# Reshaping a Three-Sided Interface on an F-Box Protein

## The target and its site

The target is F-box only protein 39-like from *Camelus*; the chain shown may be a single domain of it. F-box proteins typically serve as substrate-recognizing parts of ubiquitin ligases.

Target sequence: MEQSSQSQHLCPHLSSPLALFQKLTFEFNNNHESLDEELHLLILSCRKLFYFKIWAFLDVKFVERILKSQEEGQCALRTLKVRIYTNRCETNEEDRTLREIYRKYRKLIDSELNYFVIAYPMM

Structures and outcomes alike are computed here; none has been measured.

The site has three parts. A loop supplies Pro17, Leu18, Leu20 and Phe21, and leads into a strand running from Leu24 to Phe28. A second loop carries Asn29, Asn30, Glu33, Ser34 and Leu35. A helix then presents Glu38, Leu39, Leu41, Leu42 and Ser45. The surface is thus largely greasy, with acidic residues at Glu27, Glu33 and Glu38.

The binder is a 68-residue minibinder that meets this site mainly with its helices 1 and 2.

Starting binder: GELEKEALSRLARVMRKDAKKNPKKEDQYRVLLVIFVAVLFGGSPEDLMKMSFEELDKKFKKIEKELQ

In silico complex, binder last:
Amino acid sequence: MEQSSQSQHLCPHLSSPLALFQKLTFEFNNNHESLDEELHLLILSCRKLFYFKIWAFLDVKFVERILKSQEEGQCALRTLKVRIYTNRCETNEEDRTLREIYRKYRKLIDSELNYFVIAYPMM
Amino acid sequence: GELEKEALSRLARVMRKDAKKNPKKEDQYRVLLVIFVAVLFGGSPEDLMKMSFEELDKKFKKIEKELQ
Repeated sequence: MEQSSQSQHLCPHLSSPLALFQKLTFEFNNNHESLDEELHLLILSCRKLFYFKIWAFLDVKFVERILKSQEEGQCALRTLKVRIYTNRCETNEEDRTLREIYRKYRKLIDSELNYFVIAYPMM
Repeated sequence: GELEKEALSRLARVMRKDAKKNPKKEDQYRVLLVIFVAVLFGGSPEDLMKMSFEELDKKFKKIEKELQ
């Protein structure tokens, strides 16, 4: 029925403009404004995204959320670069947690990612 | 969905605030803001790419007022 093809003018399958993003880079001074969930949702919504780089105030668990999502097939990054500002002049707790995250996801990271994640002290 | 739109609106607000404090970031944010406008409110990304950062900022202010 040629009449059924006219419903395609509503184009419910048209890709979101977010599918245009293949690479995202952010550098925020978002002090006191948590963006972890919003950024995670953005990554999952960008269906073609393979490169994500950010320098911001973030919880280190943000990295773990992304790695878990990739392990579950919800995103397919080739590059993940995260620089996390702390609110302190030292990063010992963040460094320990990041090492634990790396160990937990080592196979995924080593096989799929150009990976650089570091906590950066606030001076 | 609506959750993604709220997230994009919040990210756009942070980017615009940061660019006012650090104008060097306007070029970095401009492409992102174009796509966010296209997702939130429609319009051709190609046409929106012709807008300056100031024009995009004005458009977001109008949009944020409407979203409350």

Each mutant below is compared with the incumbent, the best design so far. A mutant that outranks it becomes the new incumbent; otherwise its mutations are dropped.

## Helix 2 over Phe21 and Phe26

The first mutant carries V31T and L32N, both in helix 2. Val31 only grazes the target's Phe21, while Leu32 sits against Phe21 and Phe26. The double mutant is predicted to be a far weaker binder than the incumbent. Asn32 keeps Phe26 but loses Phe21, and Thr31 has no lasting contact. A polar side chain probably suits this aromatic patch poorly, though the pair is not separated.

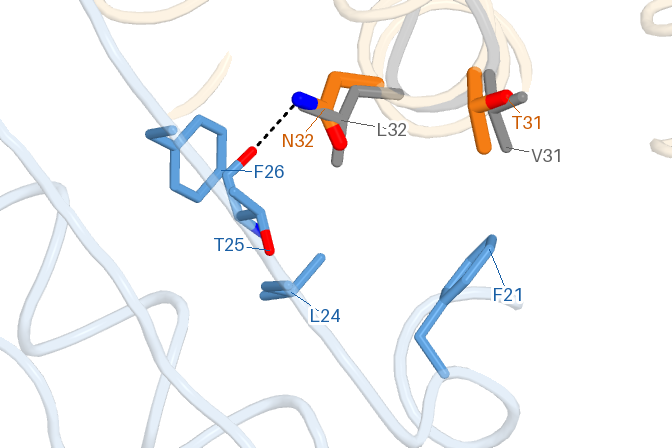
V31T and L32N near the target's Phe21, Leu24, Thr25 and Phe26, with the old side chains in gray, the new in orange and the target in blue. Only one of the repeated predictions is pictured each time, with dashes for its possible hydrogen bonds; the text follows the consensus of the predictions, so the two can differ.

The next mutant combines K25R, I35L and P45H. Lys25, in a loop, lies against Glu27 and hydrogen-bonds to its backbone; Ile35 touches Pro17, Leu18 and Phe21; Pro45, in helix 3, touches Leu20. For this trio, predicted binding is lower. Arg25 adds a salt bridge with Glu27 and His45 stays on Leu20, but Leu35 gives up Pro17. That lost contact may matter, although the contacts do not settle which mutation is costly.

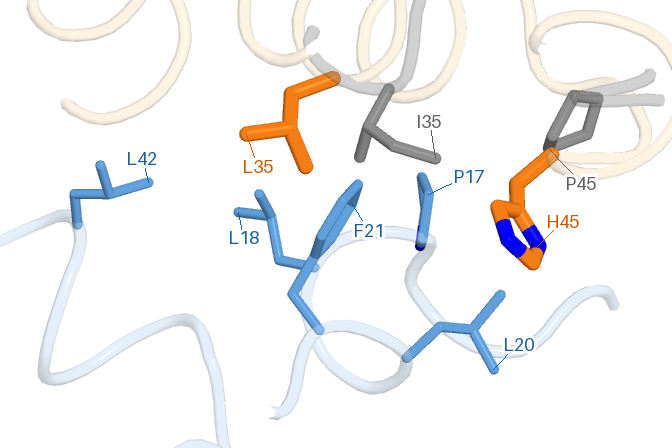
I35L and P45H beside the target's Pro17, Leu18, Leu20, Phe21 and Leu42.

## Helix 1 along Leu35, Glu38 and Leu42

Consider R10E with L11V, both in helix 1. Arg10 forms a salt bridge with Glu38, hydrogen-bonds to the backbone of Ser34 and covers Leu35; Leu11 lies among Leu35, Glu38, Leu39 and Leu42. The pair is predicted to worsen binding greatly. The model finds no trustworthy placement, so new contacts cannot be read. One likely factor is charge: Glu10 would bring a negative group toward acidic Glu38.

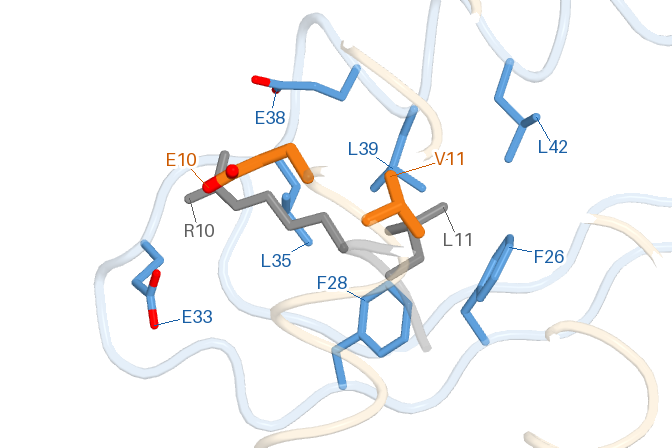
R10E and L11V near the target's Phe26, Phe28, Glu33, Leu35, Glu38, Leu39 and Leu42.

The next mutant joins V14I, L32M and V39G. Val14 touches Phe28, Asn30 and Leu35; Leu32 covers Phe21 and Phe26; Val39 covers Pro17 and Leu18. Mutant versus incumbent, in predicted binding: a large advantage to the incumbent. Ile14 trades Phe28 for Glu33, Met32 turns to Leu42, and Gly39 merely brushes Pro17. Glycine has no side chain with which to cover a greasy surface, a plausible part of the loss.

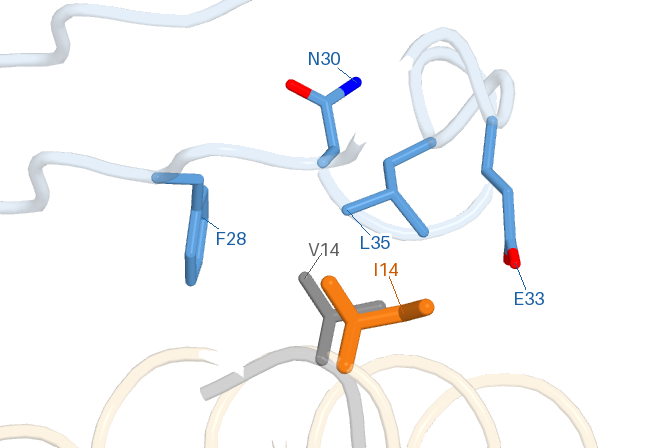
V14I near the target's Phe28, Asn30, Glu33 and Leu35.

L32V and V39W revisit two of those helix 2 positions, where Leu32 meets Phe21 and Phe26 and Val39 meets Pro17 and Leu18. This mutant is predicted to be a weaker binder than the incumbent. Val32 retains only Phe26, and Trp39 moves to Ser45. Elsewhere Glu4 gains Leu41 and Asp18 gains Phe28, while Leu11 loses Leu42. Tryptophan's bulk may not fit where valine sat.

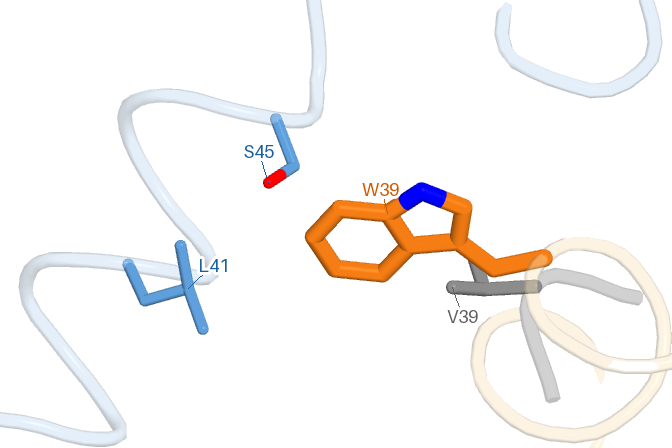
V39W near the target's Leu41 and Ser45, with the old binder laid onto the new pose.

The following mutant brings A7Q, R10Y and A38I. Ala7 rests on Glu38, Arg10 holds Ser34, Leu35 and Glu38 as before, and Ala38 touches Pro17. For these three together, predicted binding is lower. Gln7 stays on Glu38 and Ile38 adds Phe21, but Tyr10 keeps its other contacts without the salt bridge. The whole pose also shifts. Losing a positive charge beside Glu38 is a reasonable suspect, not a proven one.

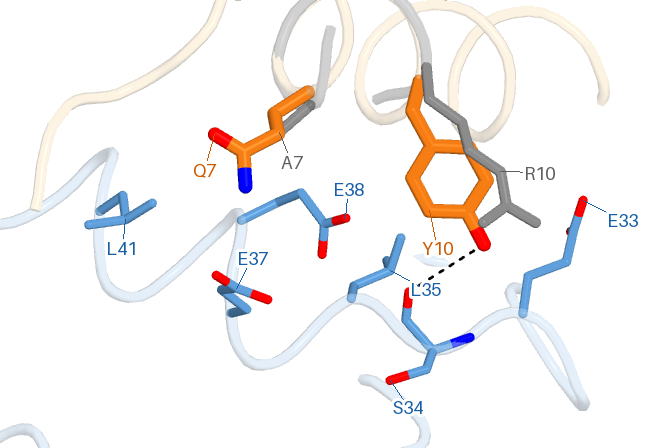
A7Q and R10Y near the target's Glu33, Ser34, Leu35, Glu37, Glu38 and Leu41, with the old binder laid onto the new pose.

## The ends of the interface: Leu41, Ser45 and Phe21

Consider E4L with V31T. Glu4, near the start of helix 1, only brushes Ser45, and Val31 only grazes Phe21. The pair is predicted to improve binding, so both mutations are carried forward. Leu4 now rests against Leu18, Leu41 and Ser45, while Thr31 touches Phe21 as lightly as valine did. Greasy cover for Leu18 and Leu41 is the likelier source of the gain, though V31T was never tested apart from it.

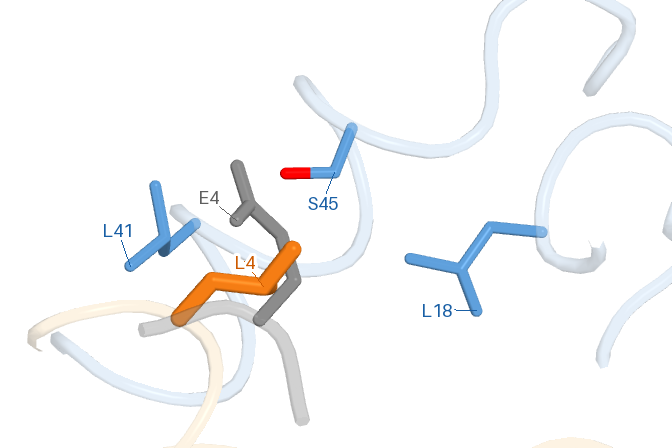
E4L near the target's Leu18, Leu41 and Ser45.

On this new incumbent come M15A, K24R and I35A. Met15 touches Phe26 and Phe28, Lys24 has no lasting contact, and Ile35 covers Pro17, Leu18 and Phe21. Mutant versus incumbent, in predicted binding: advantage to the mutant, and all three mutations stay. Ala15 barely reaches Phe28, Ala35 keeps just Phe21, and Arg24 still floats free. Val34 gains Phe21, while Ala38 loses Pro17. On balance the contacts shrink, so they do not explain the gain.

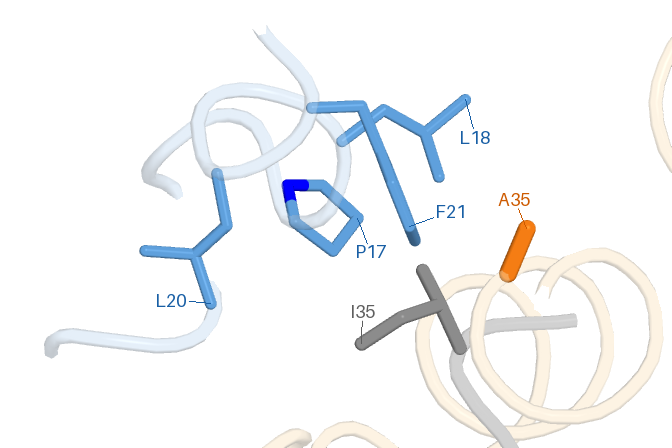
I35A near the target's Pro17, Leu18, Leu20 and Phe21.

## The Glu27 strand and Leu20

The next mutant holds Q28E, P45E and I63T. Gln28, in helix 2, lies on Phe26 and hydrogen-bonds to the backbone of Glu27; Pro45 touches Leu20; Ile63, in helix 4, has no lasting contact. The mutant is predicted to be a weaker binder than the incumbent. Glu28 keeps both of its contacts, and Glu45 even adds Leu18, Phe21 and a hydrogen bond to the backbone of Leu20. Extra negative charge near acidic Glu27 may cost more than these contacts return.

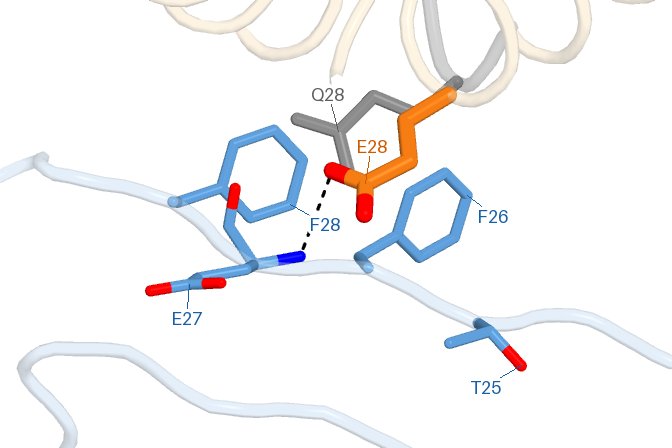
Q28E along the target's Thr25, Phe26, Glu27 and Phe28.

L4Y, R10Y and Q28N come next. Leu4 covers Leu18, Leu41 and Ser45; Arg10 now bridges both Glu33 and Glu38; Gln28 holds Phe26 and the Glu27 backbone. For this trio, predicted binding is far lower. Tyr4 loses Ser45, and Asn28 keeps its contacts and adds Phe28. Tyr10 retains Ser34 and Glu38 but neither salt bridge, again a likely cost of replacing a charged side chain with a neutral one.

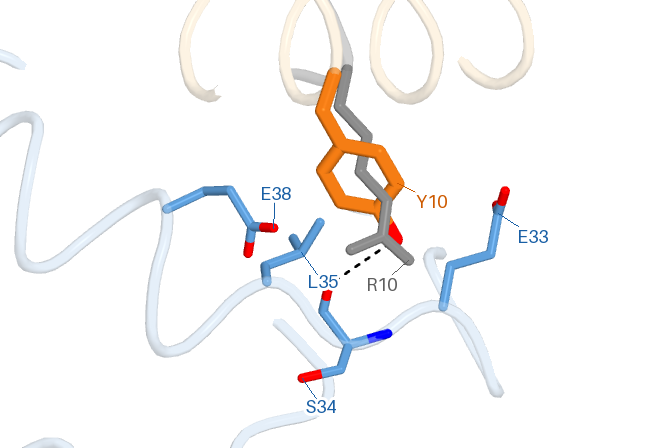
R10Y near the target's Glu33, Ser34, Leu35 and Glu38.

Consider Q28E and P45E without I63T. The old residues are the same: Gln28 on Phe26 and Glu27, Pro45 on Leu20. The pair is predicted to worsen binding greatly. Glu28 again keeps its contacts, while Glu45 reaches Pro17, Leu18 and Leu20 and hydrogen-bonds to the backbones of the two leucines. More contacts, then, do not guarantee a better rank; added negative charge remains the simplest suspicion.

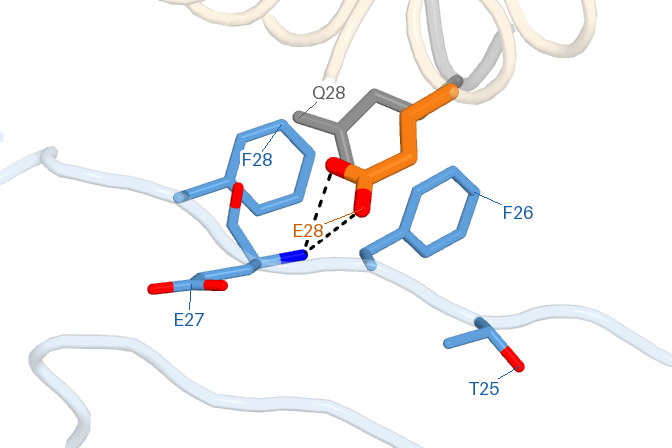
Q28E, in the pair with P45E, beside the target's Thr25, Phe26, Glu27 and Phe28.

## The loop from Asn29 to Leu35

V14I, K25Q and L32H form the next mutant. Val14 touches Phe28, Asn30 and Leu35; Lys25 lies on Glu27; Leu32 covers Phe26 and Phe28. Mutant versus incumbent, in predicted binding: a large advantage to the incumbent. No placement is reliable enough to read contacts from. Polar His32 in a greasy spot, or the loss of Lys25's positive charge near Glu27, could contribute.

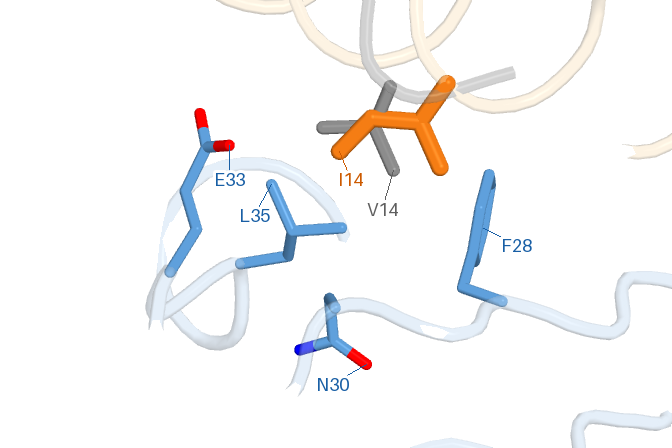
V14I near the target's Phe28, Asn30, Glu33 and Leu35.

K17R joins Q28E in the mutant that follows. Lys17, in helix 1, has no lasting contact in the incumbent, and Gln28 holds Phe26 and Glu27. The mutant is predicted to be a weaker binder than the incumbent. Arg17 gains a salt bridge with Glu33 and a hydrogen bond to the backbone of Asn29, but Arg10 loses its own bridge to Glu33. The new arginine seems to replace an existing contact rather than add to it.

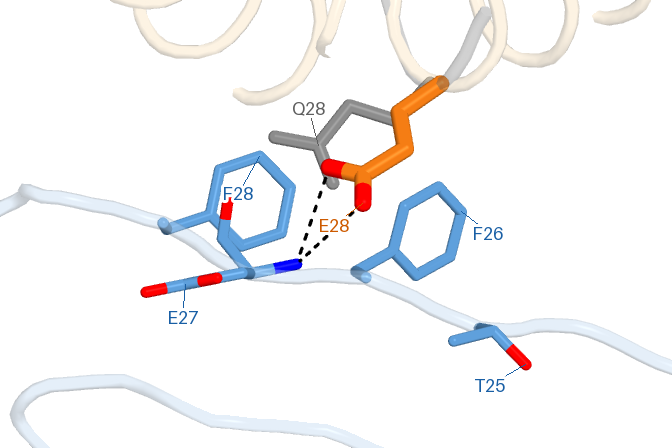
Q28E, in the pair with K17R, beside the target's Thr25, Phe26, Glu27 and Phe28.

Next are L4A and Q28L, replacing the leucine on Leu18, Leu41 and Ser45 and the glutamine on Phe26 and Glu27. For this pair, predicted binding is much lower. Ala4 only skims Leu41, and Leu28 only skims Thr25 and Phe26. Leucine cannot form the side-chain hydrogen bond that glutamine made, and alanine is too small to cover much, so both changes plausibly hurt.

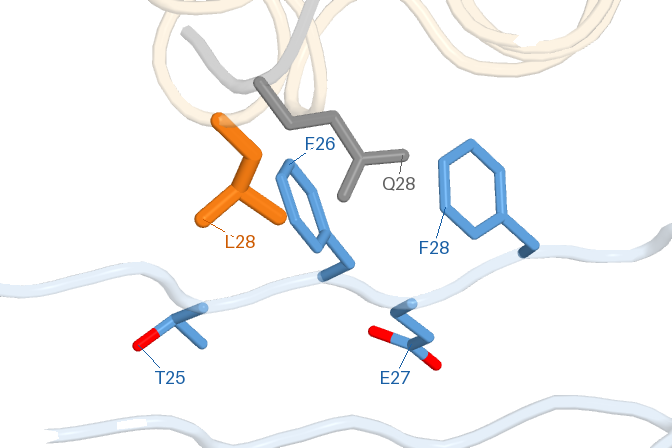
Q28L near the target's Thr25, Phe26, Glu27 and Phe28.

Consider L3M and D18Y. Leu3 just grazes Leu41, while Asp18 lies on Asn29 and hydrogen-bonds to its backbone. The pair is predicted to worsen binding. Met3 changes nothing visible; Tyr18 covers Glu27 and Asn29 but makes no hydrogen bond. That loss is a likely part of the cost.

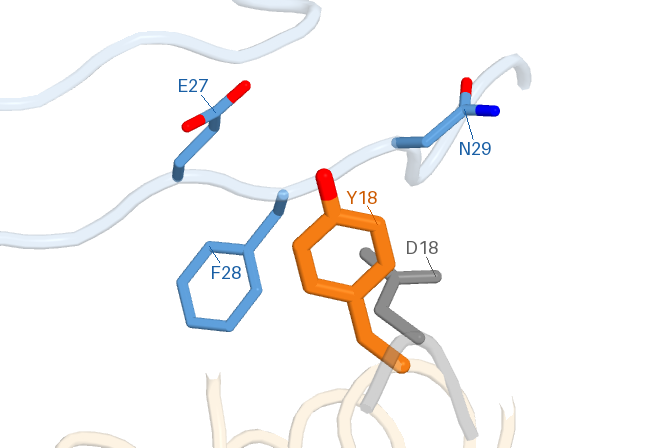
D18Y near the target's Glu27, Phe28 and Asn29.

K17I arrives with Q28E. Lys17 again starts without a lasting contact, and Gln28 with its usual two. Mutant versus incumbent, in predicted binding: a large advantage to the incumbent. Ile17 finds no partner and Glu28 keeps both of its own, so the contacts leave the size of the loss unexplained.

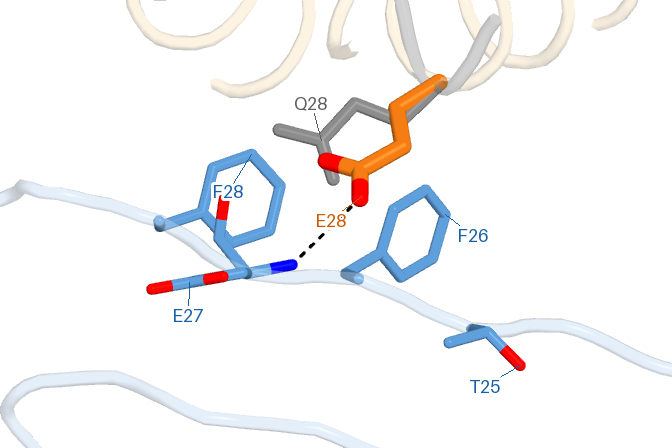
Q28E, in the pair with K17I, beside the target's Thr25, Phe26, Glu27 and Phe28.

## The greasy center and the Pro17 edge

L11Y and L32Y alter two central leucines: Leu11 touches Phe28, Leu35, Glu38, Leu39 and Leu42, and Leu32 touches Phe26 and Phe28. The mutant is predicted to be a much weaker binder than the incumbent. Its placement is too uncertain for contacts to be read. Two larger, more polar side chains may simply not fit here.

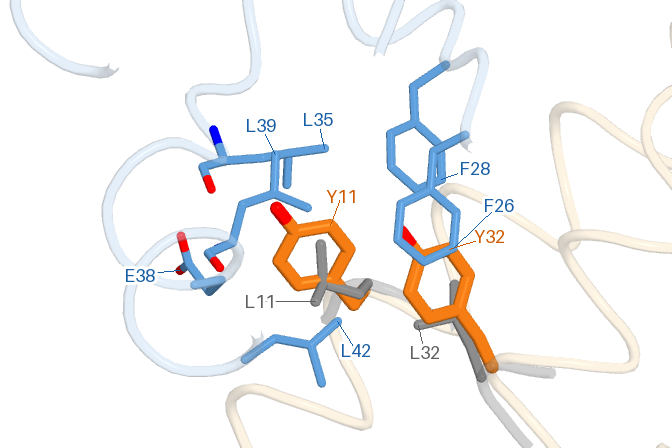
L11Y and L32Y near the target's Phe26, Phe28, Leu35, Glu38, Leu39 and Leu42, with the mutant laid onto the earlier pose.

A38L stands alone. Ala38, in helix 2, only skims Pro17. For A38L, predicted binding is higher, and the mutation is kept. Leu38 lightly meets both Pro17 and Leu20, so a larger greasy side chain probably covers a little more of this edge. With no companion mutation, the gain belongs to this change.

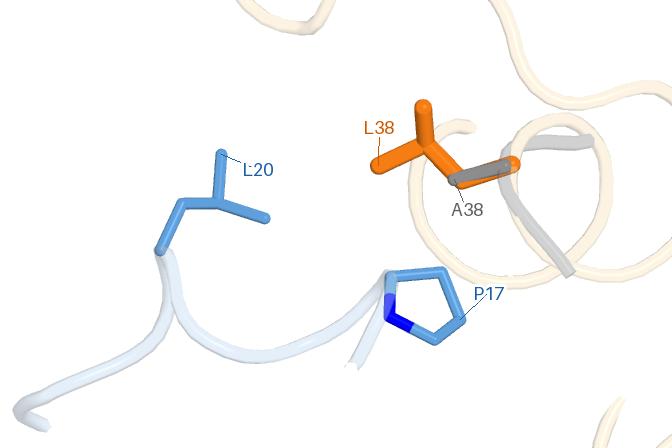
A38L near the target's Pro17 and Leu20.

## The final design

The A38L mutant is the best design overall, predicted to bind far better than the starting binder, with a confidently modelled interface. It differs by E4L, M15A, K24R, V31T, I35A and A38L.

Final binder: GELLKEALSRLARVARKDAKKNPRKEDQYRTLLVAFVLVLFGGSPEDLMKMSFEELDKKFKKIEKELQ

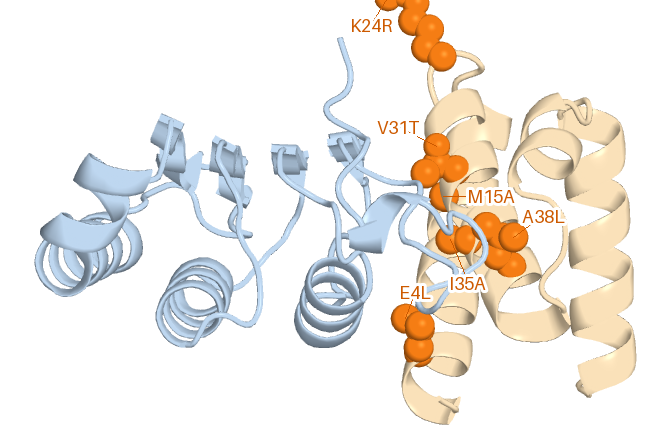
The whole final complex, with the target in pale blue, the binder in pale orange and the side chains that differ from the start as orange spheres.

## What this target wants from a binder

The predictions favor a greasy center flanked by well-placed polar contacts. On helix 1, leucine at 11 and valine at 14 serve Phe28 and Leu35; every replacement tried there lost, though always in company. On helix 2, leucine at 32 suits Phe26 and Phe28: Asn, Met, Val, His and Tyr all appeared in losing mutants. Valine at 39 likewise outlasted Gly and Trp.

At the edges, leucine at 4 is favored for Leu41 and Ser45, with Tyr and Ala both in losing combinations. Leucine at 38 has the clearest support, having been tested alone. Small alanines at 15 and 35 arrived in a winning trio, so their separate worth is unknown.

Among polar positions, the predictions favor arginine at 10, facing Glu33 and Glu38, where Glu and Tyr both lost in company. They also favor aspartate at 18 for the Asn29 backbone and glutamine at 28 for the Glu27 backbone. Glu, Asn and Leu at 28 never appeared in a winner, but never appeared alone either.

What to avoid, on this evidence, is added negative charge near Glu27 or Glu38, polar side chains over the phenylalanines, and bulky aromatics in the center. Nor should new contacts be taken as proof of progress: glutamate at 45 gained several and still ranked lower with its partners.